Designing a nanobody against a DUF551 domain-containing protein

The target is a DUF551 domain-containing protein from Peptoclostridium: MKTWEMIKAFSENPNLVFINKRLEEDEPSLRLKFMEGILVWTKDGKHPYDSEFTISKRVLNDEWIPEEE

The starting nanobody, numbered sequentially along its chain rather than by an antibody scheme: QVQLVESGGGSVQAGGSLRLSCAASGQTLSTWTLGWFRQAPGKEREGVAALRPLLGKTYYADSVKGRFTVSLDNAKNTVYLQMNSLKPEDTALYYCAASSSFRGPTLDAESYDYWGQGTQVTVSA

In silico complex, binder last:
């Protein structure tokens, strides 16, 4: 789904976890989820990874895959 | 908070059909995991069917594959279980369940946080 659809889905269900399709090959464990009310990147589902999620022009055109675990 | 109410249960002869409904209130379920469970007298509760509408995925117990179909009507916020070719072994109390999580097996009752009160299905030989 597109970035705007992903954000809409989060507004309906903040427990969702997403994979960024562009980043998946280089960062196969990287996930986007809410932690303590903030959207963060994580590799282990428990701790924030390195950088905050930010909306850039590139991210606006990204595709996202909901994760089942 | 989500409230789930099942309906559509009843008595039917073997080979017949029933459609169960599960009306949800308090939350839109299109981004949730939705499931149907059943419990026969003297048996443990077992998963029958599940749906993750956001993924377009359905899941079925082997015992009901090809006979049962799970679906969601988004406009009515209602989950359906269409049961065809019913057998006496399908006799049970049927429960609707929901979870906001996509973690865990979809046919495992522990994956679900919200439950309906159940509707009885009785299939006569």
């Amino acid at each position: 789904m597109k970035t705007w659809e992903m954000i809409k889905a989060f507004s309906e269900n903040p427990n969702l976890v997403f994979i960024n399709k562009r980043l998946e090959e280089d960062e196969p464990s990287l996930r986007l989820k809410f932690m303590e009310g903030i959207l963060v990147w994580t590799k282990d589902g428990k701790h924030p990874y390195d950088s905050e999620f930010t909306i850039s022009k590139r991210v606006l055109n990204d595709e996202w895959i909901p994760e089942e675990e | 908070q989500v409230q789930l109410v099942e309906s559509g249960g009843g008595s039917v002869q073997a080979g017949g059909s029933l459609r169960l409904s599960c009306a949800a209130s308090g939350q839109t379920l299109s981004t949730w995991t939705l499931g149907w469970f059943r419990q026969a007298p003297g048996k443990e509760r077992e998963g029958v069917a599940a749906l993750r509408p956001l993924l377009g995925k359905t899941y079925y117990a082997d015992s009901v594959k090809g006979r049962f179909t799970v679906s969601l009507d988004n406009a009515k916020n209602t989950v359906y279980l269409q049961m065809n070719s019913l057998k006496p072994e399908d006799t049970a109390l049927y429960y609707c369940a929901a979870s906001s999580s996509f973690r865990g097996p979809t046919l495992d009752a522990e994956s679900y946080d919200y439950w309906g009160q159940g509707t009885q299905v009785t299939v006569s030989a």

Every structure here is a computed one, and every statement about binding is inferred from those structures, with nothing measured.

1. What happens if the binder's CDR3 takes the replacement T106->P? The variant scores about level with the starting design, which remains the template, meaning the best design so far and the one on which each trial is built. Proline restricts the backbone and can stiffen a loop. However, the binder has no dependable predicted position on the target with either residue, so there are no contacts to compare.

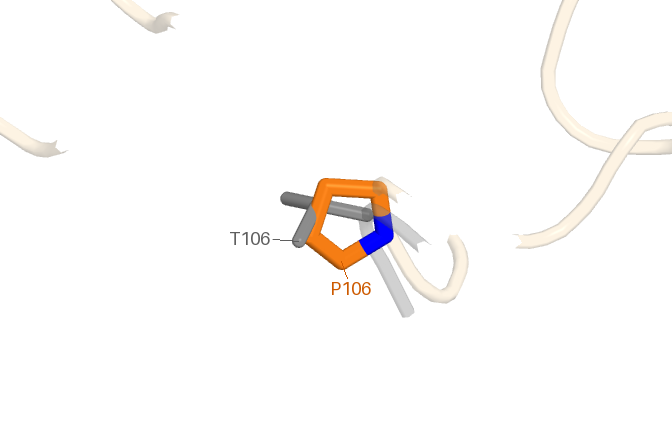
T106->P in close-up, with the old side chain gray and the new one orange; target residues, blue in these views, are too distant to be drawn here. In every panel, a dashed line is a polar contact in that particular model; some don't hold up in repeat predictions, and the text doesn't count them.

2. How does T31->D, in CDR1, compare? It is expected to hurt, and the template stays. A small neutral side chain becomes a negatively charged one, which might be unwelcome on a target with so many acidic residues. That is only a guess from the sequence, since neither version settles into a reliable complex.

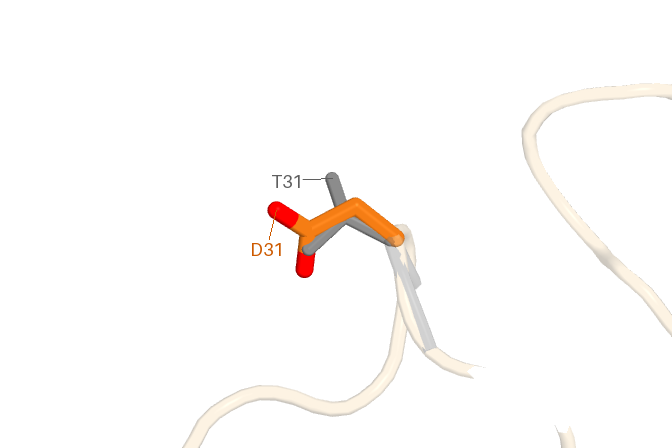
T31->D, with the old binder laid onto the new pose and no target residue near enough to draw.

3. What about L55->Y in CDR2, together with F102->I and R103->I in CDR3? Predicted affinity is essentially unchanged, so none is kept. The trial adds an aromatic ring to one loop, while the other trades a ring and a positive charge for branched hydrocarbon side chains. The binder's placement is as uncertain as before, and we cannot tell whether the replacements are individually neutral or cancel out.

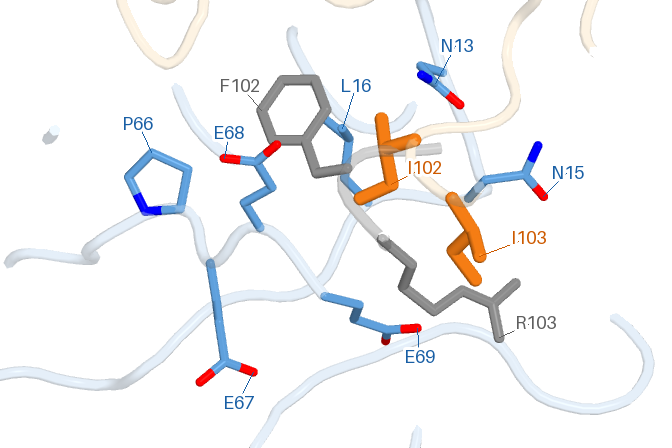
F102->I and R103->I, shown with target residues N13, N15, L16 and P66 to E69.

4. Suppose L55->Y comes instead with L54->F beside it and S30->D in CDR1? This combination scores below the template and is dropped. CDR2 now carries neighbouring aromatic rings, and CDR1 has an added negative charge. Large rings can bury a good deal of surface when they find a matching site, but no trustworthy binding arrangement emerges, and the loss cannot be assigned to any one replacement.

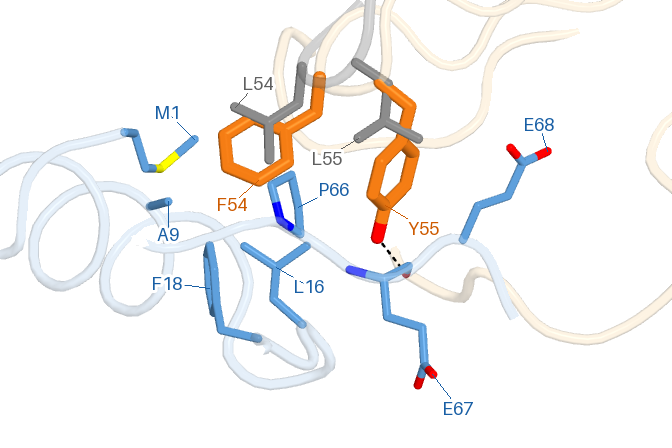
L54->F and L55->Y, shown with target residues M1, A9, L16, F18 and P66 to E68.

5. What follows from Y59->I in CDR2, with F102->R and R103->N in CDR3? Predicted affinity decreases, and the template is unchanged. In effect the arginine moves one place along CDR3, leaving polar side chains at both 102 and 103, while position 59 loses its ring and hydroxyl. The model still cannot place the binder with any assurance, so contacts offer no explanation.

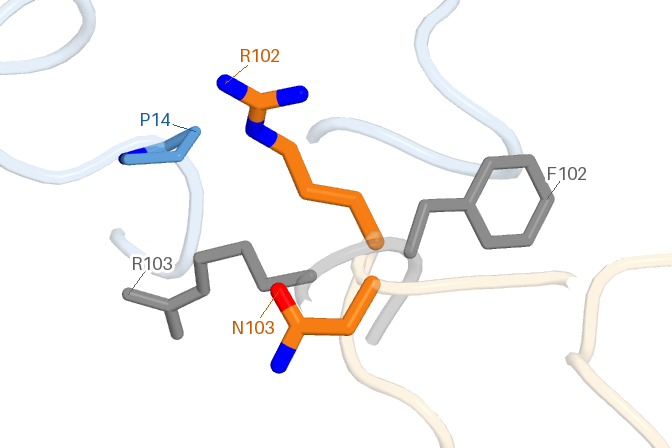
F102->R and R103->N near target residue P14, with the old binder laid onto the new pose.

6. How does the binder fare with T31->S, L54->G and Y59->W? The set is expected to reduce affinity and is not carried forward. Serine keeps threonine's hydroxyl without its methyl group, glycine removes the leucine side chain and frees the backbone, and tryptophan enlarges the ring at 59. Lost hydrophobic surface or a looser CDR2 could matter, but without a credible complex on either side both ideas remain speculation.

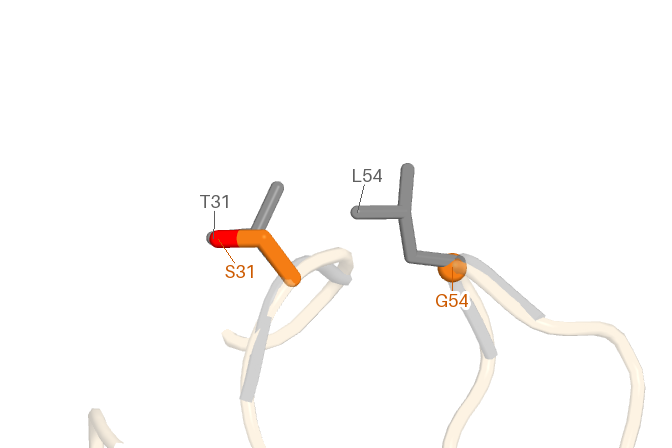
T31->S and L54->G, with the old binder laid onto the new pose and no target residue within drawing range.

7. What if T31->K is combined with F102->L and R103->K? The result scores below the template, which stays as it is. CDR1 gains a positive charge, while CDR3 receives a smaller hydrophobic residue and a different basic one. The binding geometry remains unresolved, so the cause is unclear. We can say only that adding positive charge does not automatically help against an acidic target.

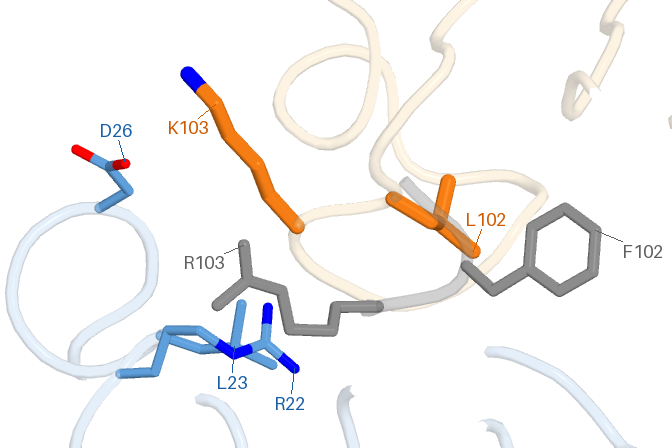
F102->L and R103->K near target residues R22, L23 and D26, with the old binder laid onto the new pose.

8. And if F102->L is joined by L55->T and G104->K? Predicted affinity increases, and this variant becomes the template. Where the earlier binder had no reliable placement, this one settles against the target's C-terminal end. Binder T55 rests against target P66 and E68 and forms a hydrogen bond with E68, while binder K104 lies against target E69. L102 makes no consistent contact in this model.

Threonine plausibly suits this spot because it offers a methyl group for nonpolar contact near a proline and a hydroxyl for a glutamate. Lysine brings positive charge to an acidic tail, although no salt bridge from it is seen. The replacements arrive together, so they share the credit.

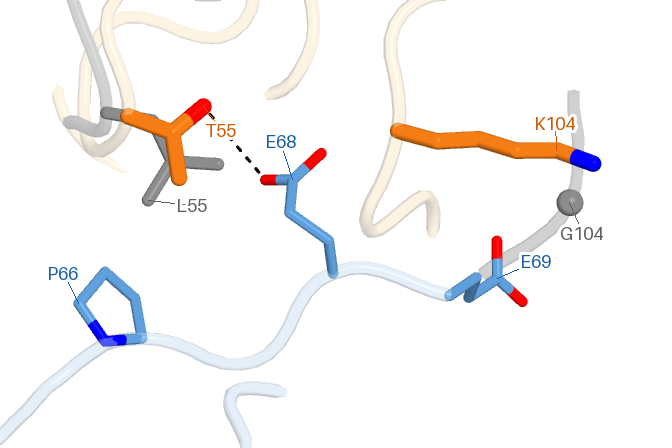
L55->T and G104->K, shown with target residues P66, E68 and E69.

9. What do T55->R and K104->R do, along with A109->P in CDR3? They are expected to hurt, and the template keeps T55, K104 and A109. Binder R55 preserves the contact with target P66 and E68, replacing threonine's hydrogen bond to E68 with a salt bridge and adding a hydrogen bond to the P66 backbone. R104 stays against target E69 and now forms a salt bridge with it. Position 109 has no lasting contact as either alanine or proline.

These contacts look favorable and do not explain the decline. Exposed salt bridges may repay little of the cost of shedding water and immobilizing long side chains, or the proline may distort CDR3.

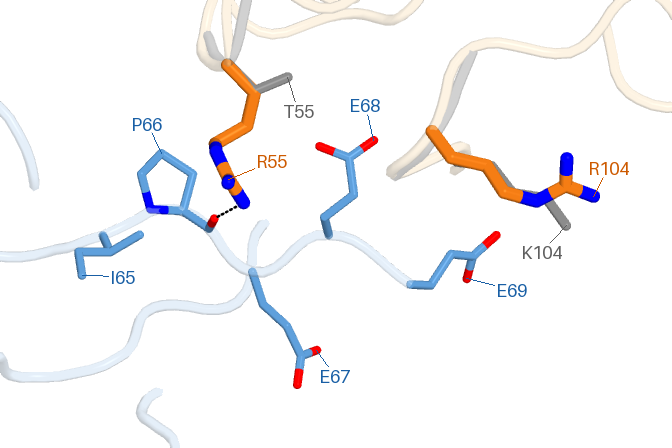
T55->R and K104->R, shown with target residues I65 to E69.

10. Where do S30->R in CDR1, G56->D in CDR2 and T106->P in CDR3 take the design? The variant scores above the template and replaces it. Binder S30 only grazed target E12, whereas the longer R30 forms a salt bridge with this helix residue, despite also approaching the like charge of target K8. D56, like the glycine before it, has no regular target contact, and P106 just brushes target E69.

Other contacts shift too. Binder Q27 gains a hydrogen bond to the backbone of target E12, L54 meets target M1, and K57 forms a salt bridge with target E68. In exchange, binder T31 leaves target L16, R52 loses its hydrogen bond to the backbone of target E67, and R103 loses its backbone pairing with target E69. The R30 salt bridge is an attractive explanation, but this trial does not isolate it.

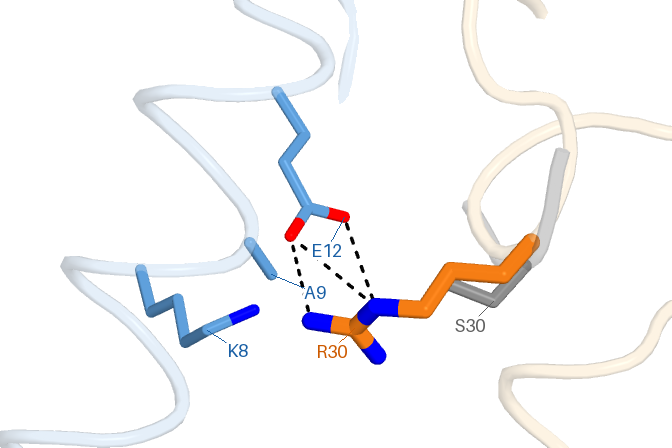
S30->R, shown with target residues K8, A9 and E12.

11. What comes of S101->N alone, in CDR3? It is expected to enhance affinity, and N101 joins the template. Neither serine nor asparagine holds a contact with the target. The difference appears at binder R103, which gains a hydrogen bond to the backbone of target N15 and no longer sits near the positively charged target K33. The gain belongs to this single replacement, and the likely route is indirect: asparagine may favor a loop shape that positions the arginine better.

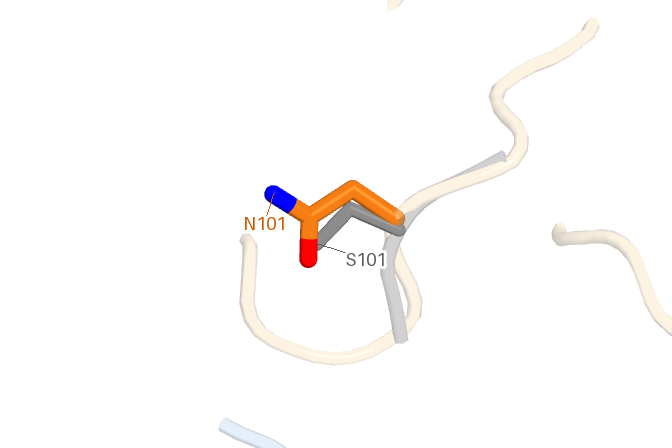
S101->N, with no target residue close enough to appear.

12. How do W32->Q, Y59->N and L102->Y, one in each CDR, change things? Predicted affinity decreases sharply, and all are discarded. Binder W32 lay against target N13, which Q32 hardly reaches. Y59 skimmed target E68 and E69, and N59 has no dependable contact. In the template, L102 by now rests on target L16 and pairs backbone to backbone with target E69. Y102 keeps both interactions and also reaches target P66.

Elsewhere, binder T28 gains contact with target E12 and R52 with target E68, but the hydrogen bonds from Q27 and R103 to the target's backbone disappear. Losing the broad tryptophan ring may loosen the fit, or the larger tyrosine may displace CDR3. The trial cannot separate these possibilities.

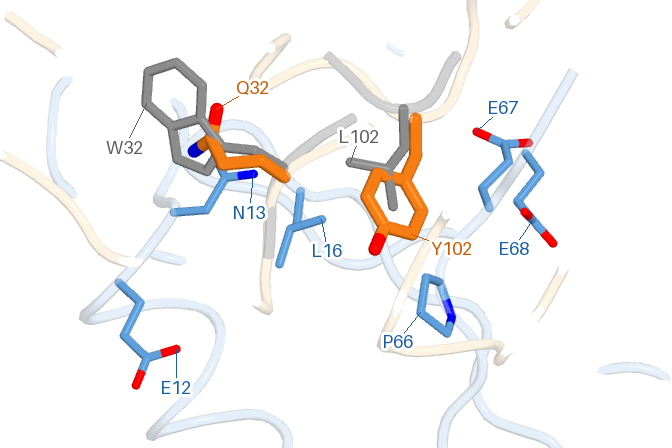
L102->Y and W32->Q, shown with target residues E12, N13, L16 and P66 to E68.

13. What is the effect of Q27->D and T31->V in CDR1, with T55->D in CDR2? The variant scores far below the template, which is retained. Binder Q27 had a hydrogen bond to the backbone of target E12. T31 sat against target A9 and E12, with its backbone hydrogen-bonded to target N13, and T55 engaged target P66 and E68. After the replacements, the model no longer finds a convincing complex.

Each aspartate puts negative charge where the template approaches a glutamate, so repulsion is a reasonable inference. Valine keeps threonine's shape without its hydroxyl, and its own contribution is unknown.

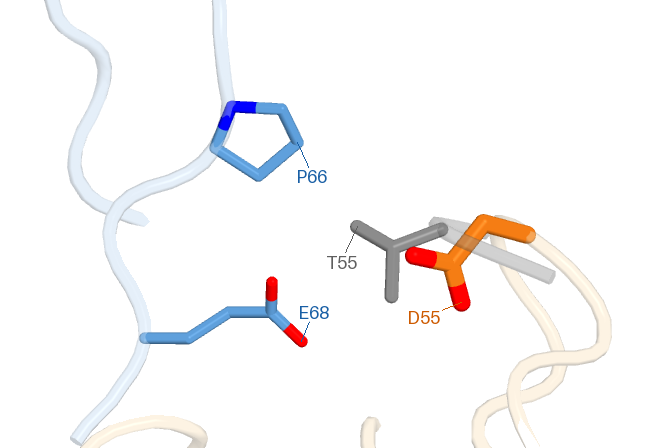
T55->D beside target residues P66 and E68, with the variant laid onto the earlier design's pose.

14. What happens with R52->D and Y59->A in CDR2, plus R103->H in CDR3? They are expected to hurt badly, and the template stands. Binder R52 formed salt bridges with target E68 and E69, which Y59 touched only lightly. R103 lay along target V17, E67 and E68 while hydrogen-bonding to the backbone of target N15. The variant cannot be placed reliably at all.

Reversing the charge at 52 would turn attraction to the acidic tail into repulsion, and histidine is shorter than arginine and mostly uncharged at neutral pH. Either could account for much of the loss, and a contribution from alanine cannot be excluded.

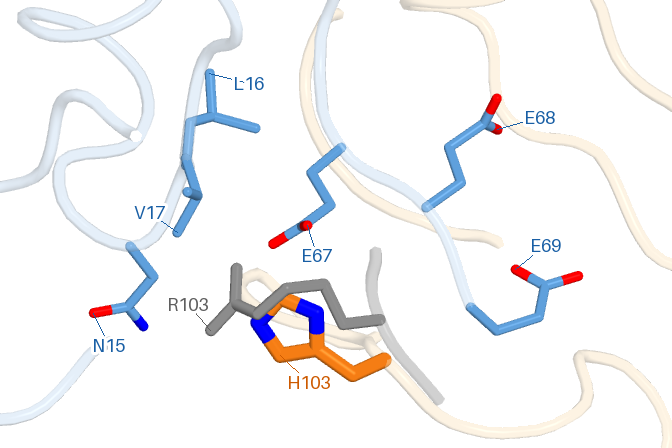
R103->H among target residues N15 to V17 and E67 to E69, with the variant laid onto the earlier design's pose.

15. What does L102->D do by itself? It is expected to reduce affinity greatly, so leucine stays. Binder L102 had hydrophobic contact with target L16 and a backbone hydrogen bond with target E69, and with aspartate the predicted placement becomes unreliable. Here the loss can be assigned to one replacement. Aspartate has the same backbone groups, so the probable trouble is its side chain, a carboxylate that would have to sit against a leucine and close to several glutamates.

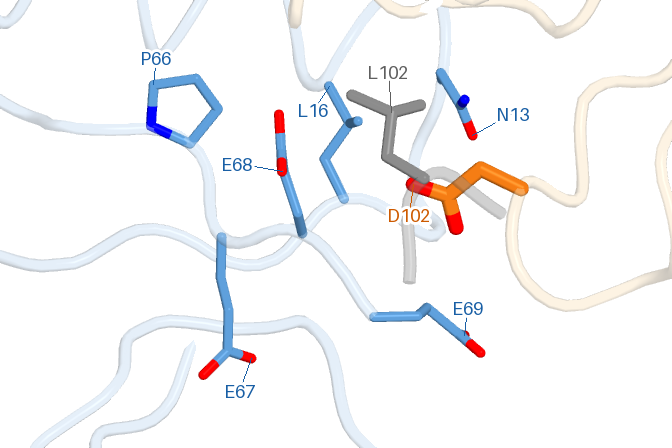
L102->D, shown with target residues N13, L16 and P66 to E69.

16. What is the result of R30->S, T55->V and K104->R? Predicted affinity decreases steeply, and the template is kept. Returning binder position 30 to serine relieves the closeness to target K8 but gives up the salt bridge with target E12, leaving only a glancing contact. V55 still rests against target P66 and E68 but has no hydroxyl to bond with E68. Position 104 only skims target E69, whether lysine or arginine.

Binder Y59 gains a hydrogen bond to target E68, while R103 comes near the like charge of target K33 again. The lost polar interactions at 30 and 55 are plausible causes, though neither is tested alone.

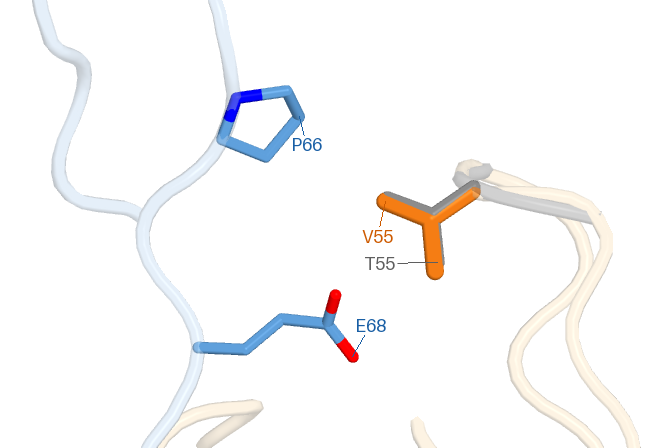
T55->V, shown with target residues P66 and E68.

The best design overall is the template from trial 11, carrying S30->R, L55->T, G56->D, S101->N, F102->L, G104->K and T106->P. It scores far above the starting nanobody, and its interface is predicted with moderate confidence.

Its sequence is: QVQLVESGGGSVQAGGSLRLSCAASGQTLRTWTLGWFRQAPGKEREGVAALRPLTDKTYYADSVKGRFTVSLDNAKNTVYLQMNSLKPEDTALYYCAASSNLRKPPLDAESYDYWGQGTQVTVSA

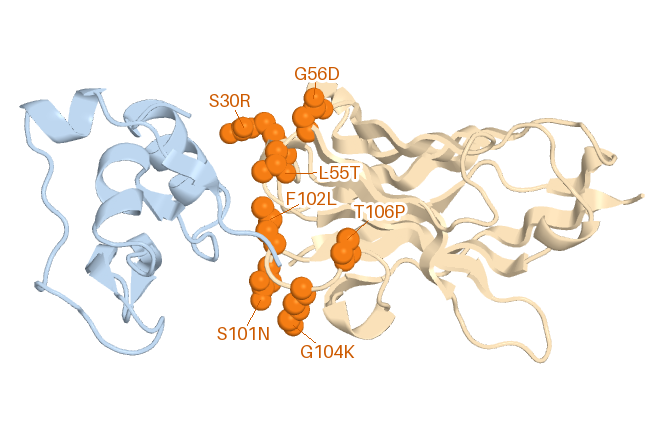
The whole final complex, with the target pale blue, the binder pale orange and the side chains that differ from the start as orange spheres.

So what does this target want from a binder? At its acidic tail, the predictions favor positive and hydrogen-bonding side chains. Binder R52 pairs with target E68 and E69, K57 pairs with E68, and R103 lies along V17, E67 and E68 while bonding to the N15 backbone. At binder position 55 they favor threonine, small and able to bond to E68. Variants with arginine, aspartate or valine there all score lower, though each carries other replacements.

Around the target's helix and the loop after it, the favored design uses R30 for a salt bridge to E12, Q27 for a bond to the E12 backbone, and compact T31 against A9 and E12. Binder W32 lays a broad ring against target N13, and S100 hydrogen-bonds to N13 and N15. Between these polar regions, the models favor hydrophobic side chains: binder L54 against target M1, A9, L16 and P66, and binder L102 against L16. Asparagine at 101 is expected to help without touching the target, probably by shaping CDR3.

The predictions argue most clearly against aspartate at binder position 102. From combined replacements, they also caution against negative charge at 27, 52 and 55, and against giving up R30, W32 or R103. Nor do they reward every added salt bridge, so a charged side chain is best judged together with the fit of the loop that carries it.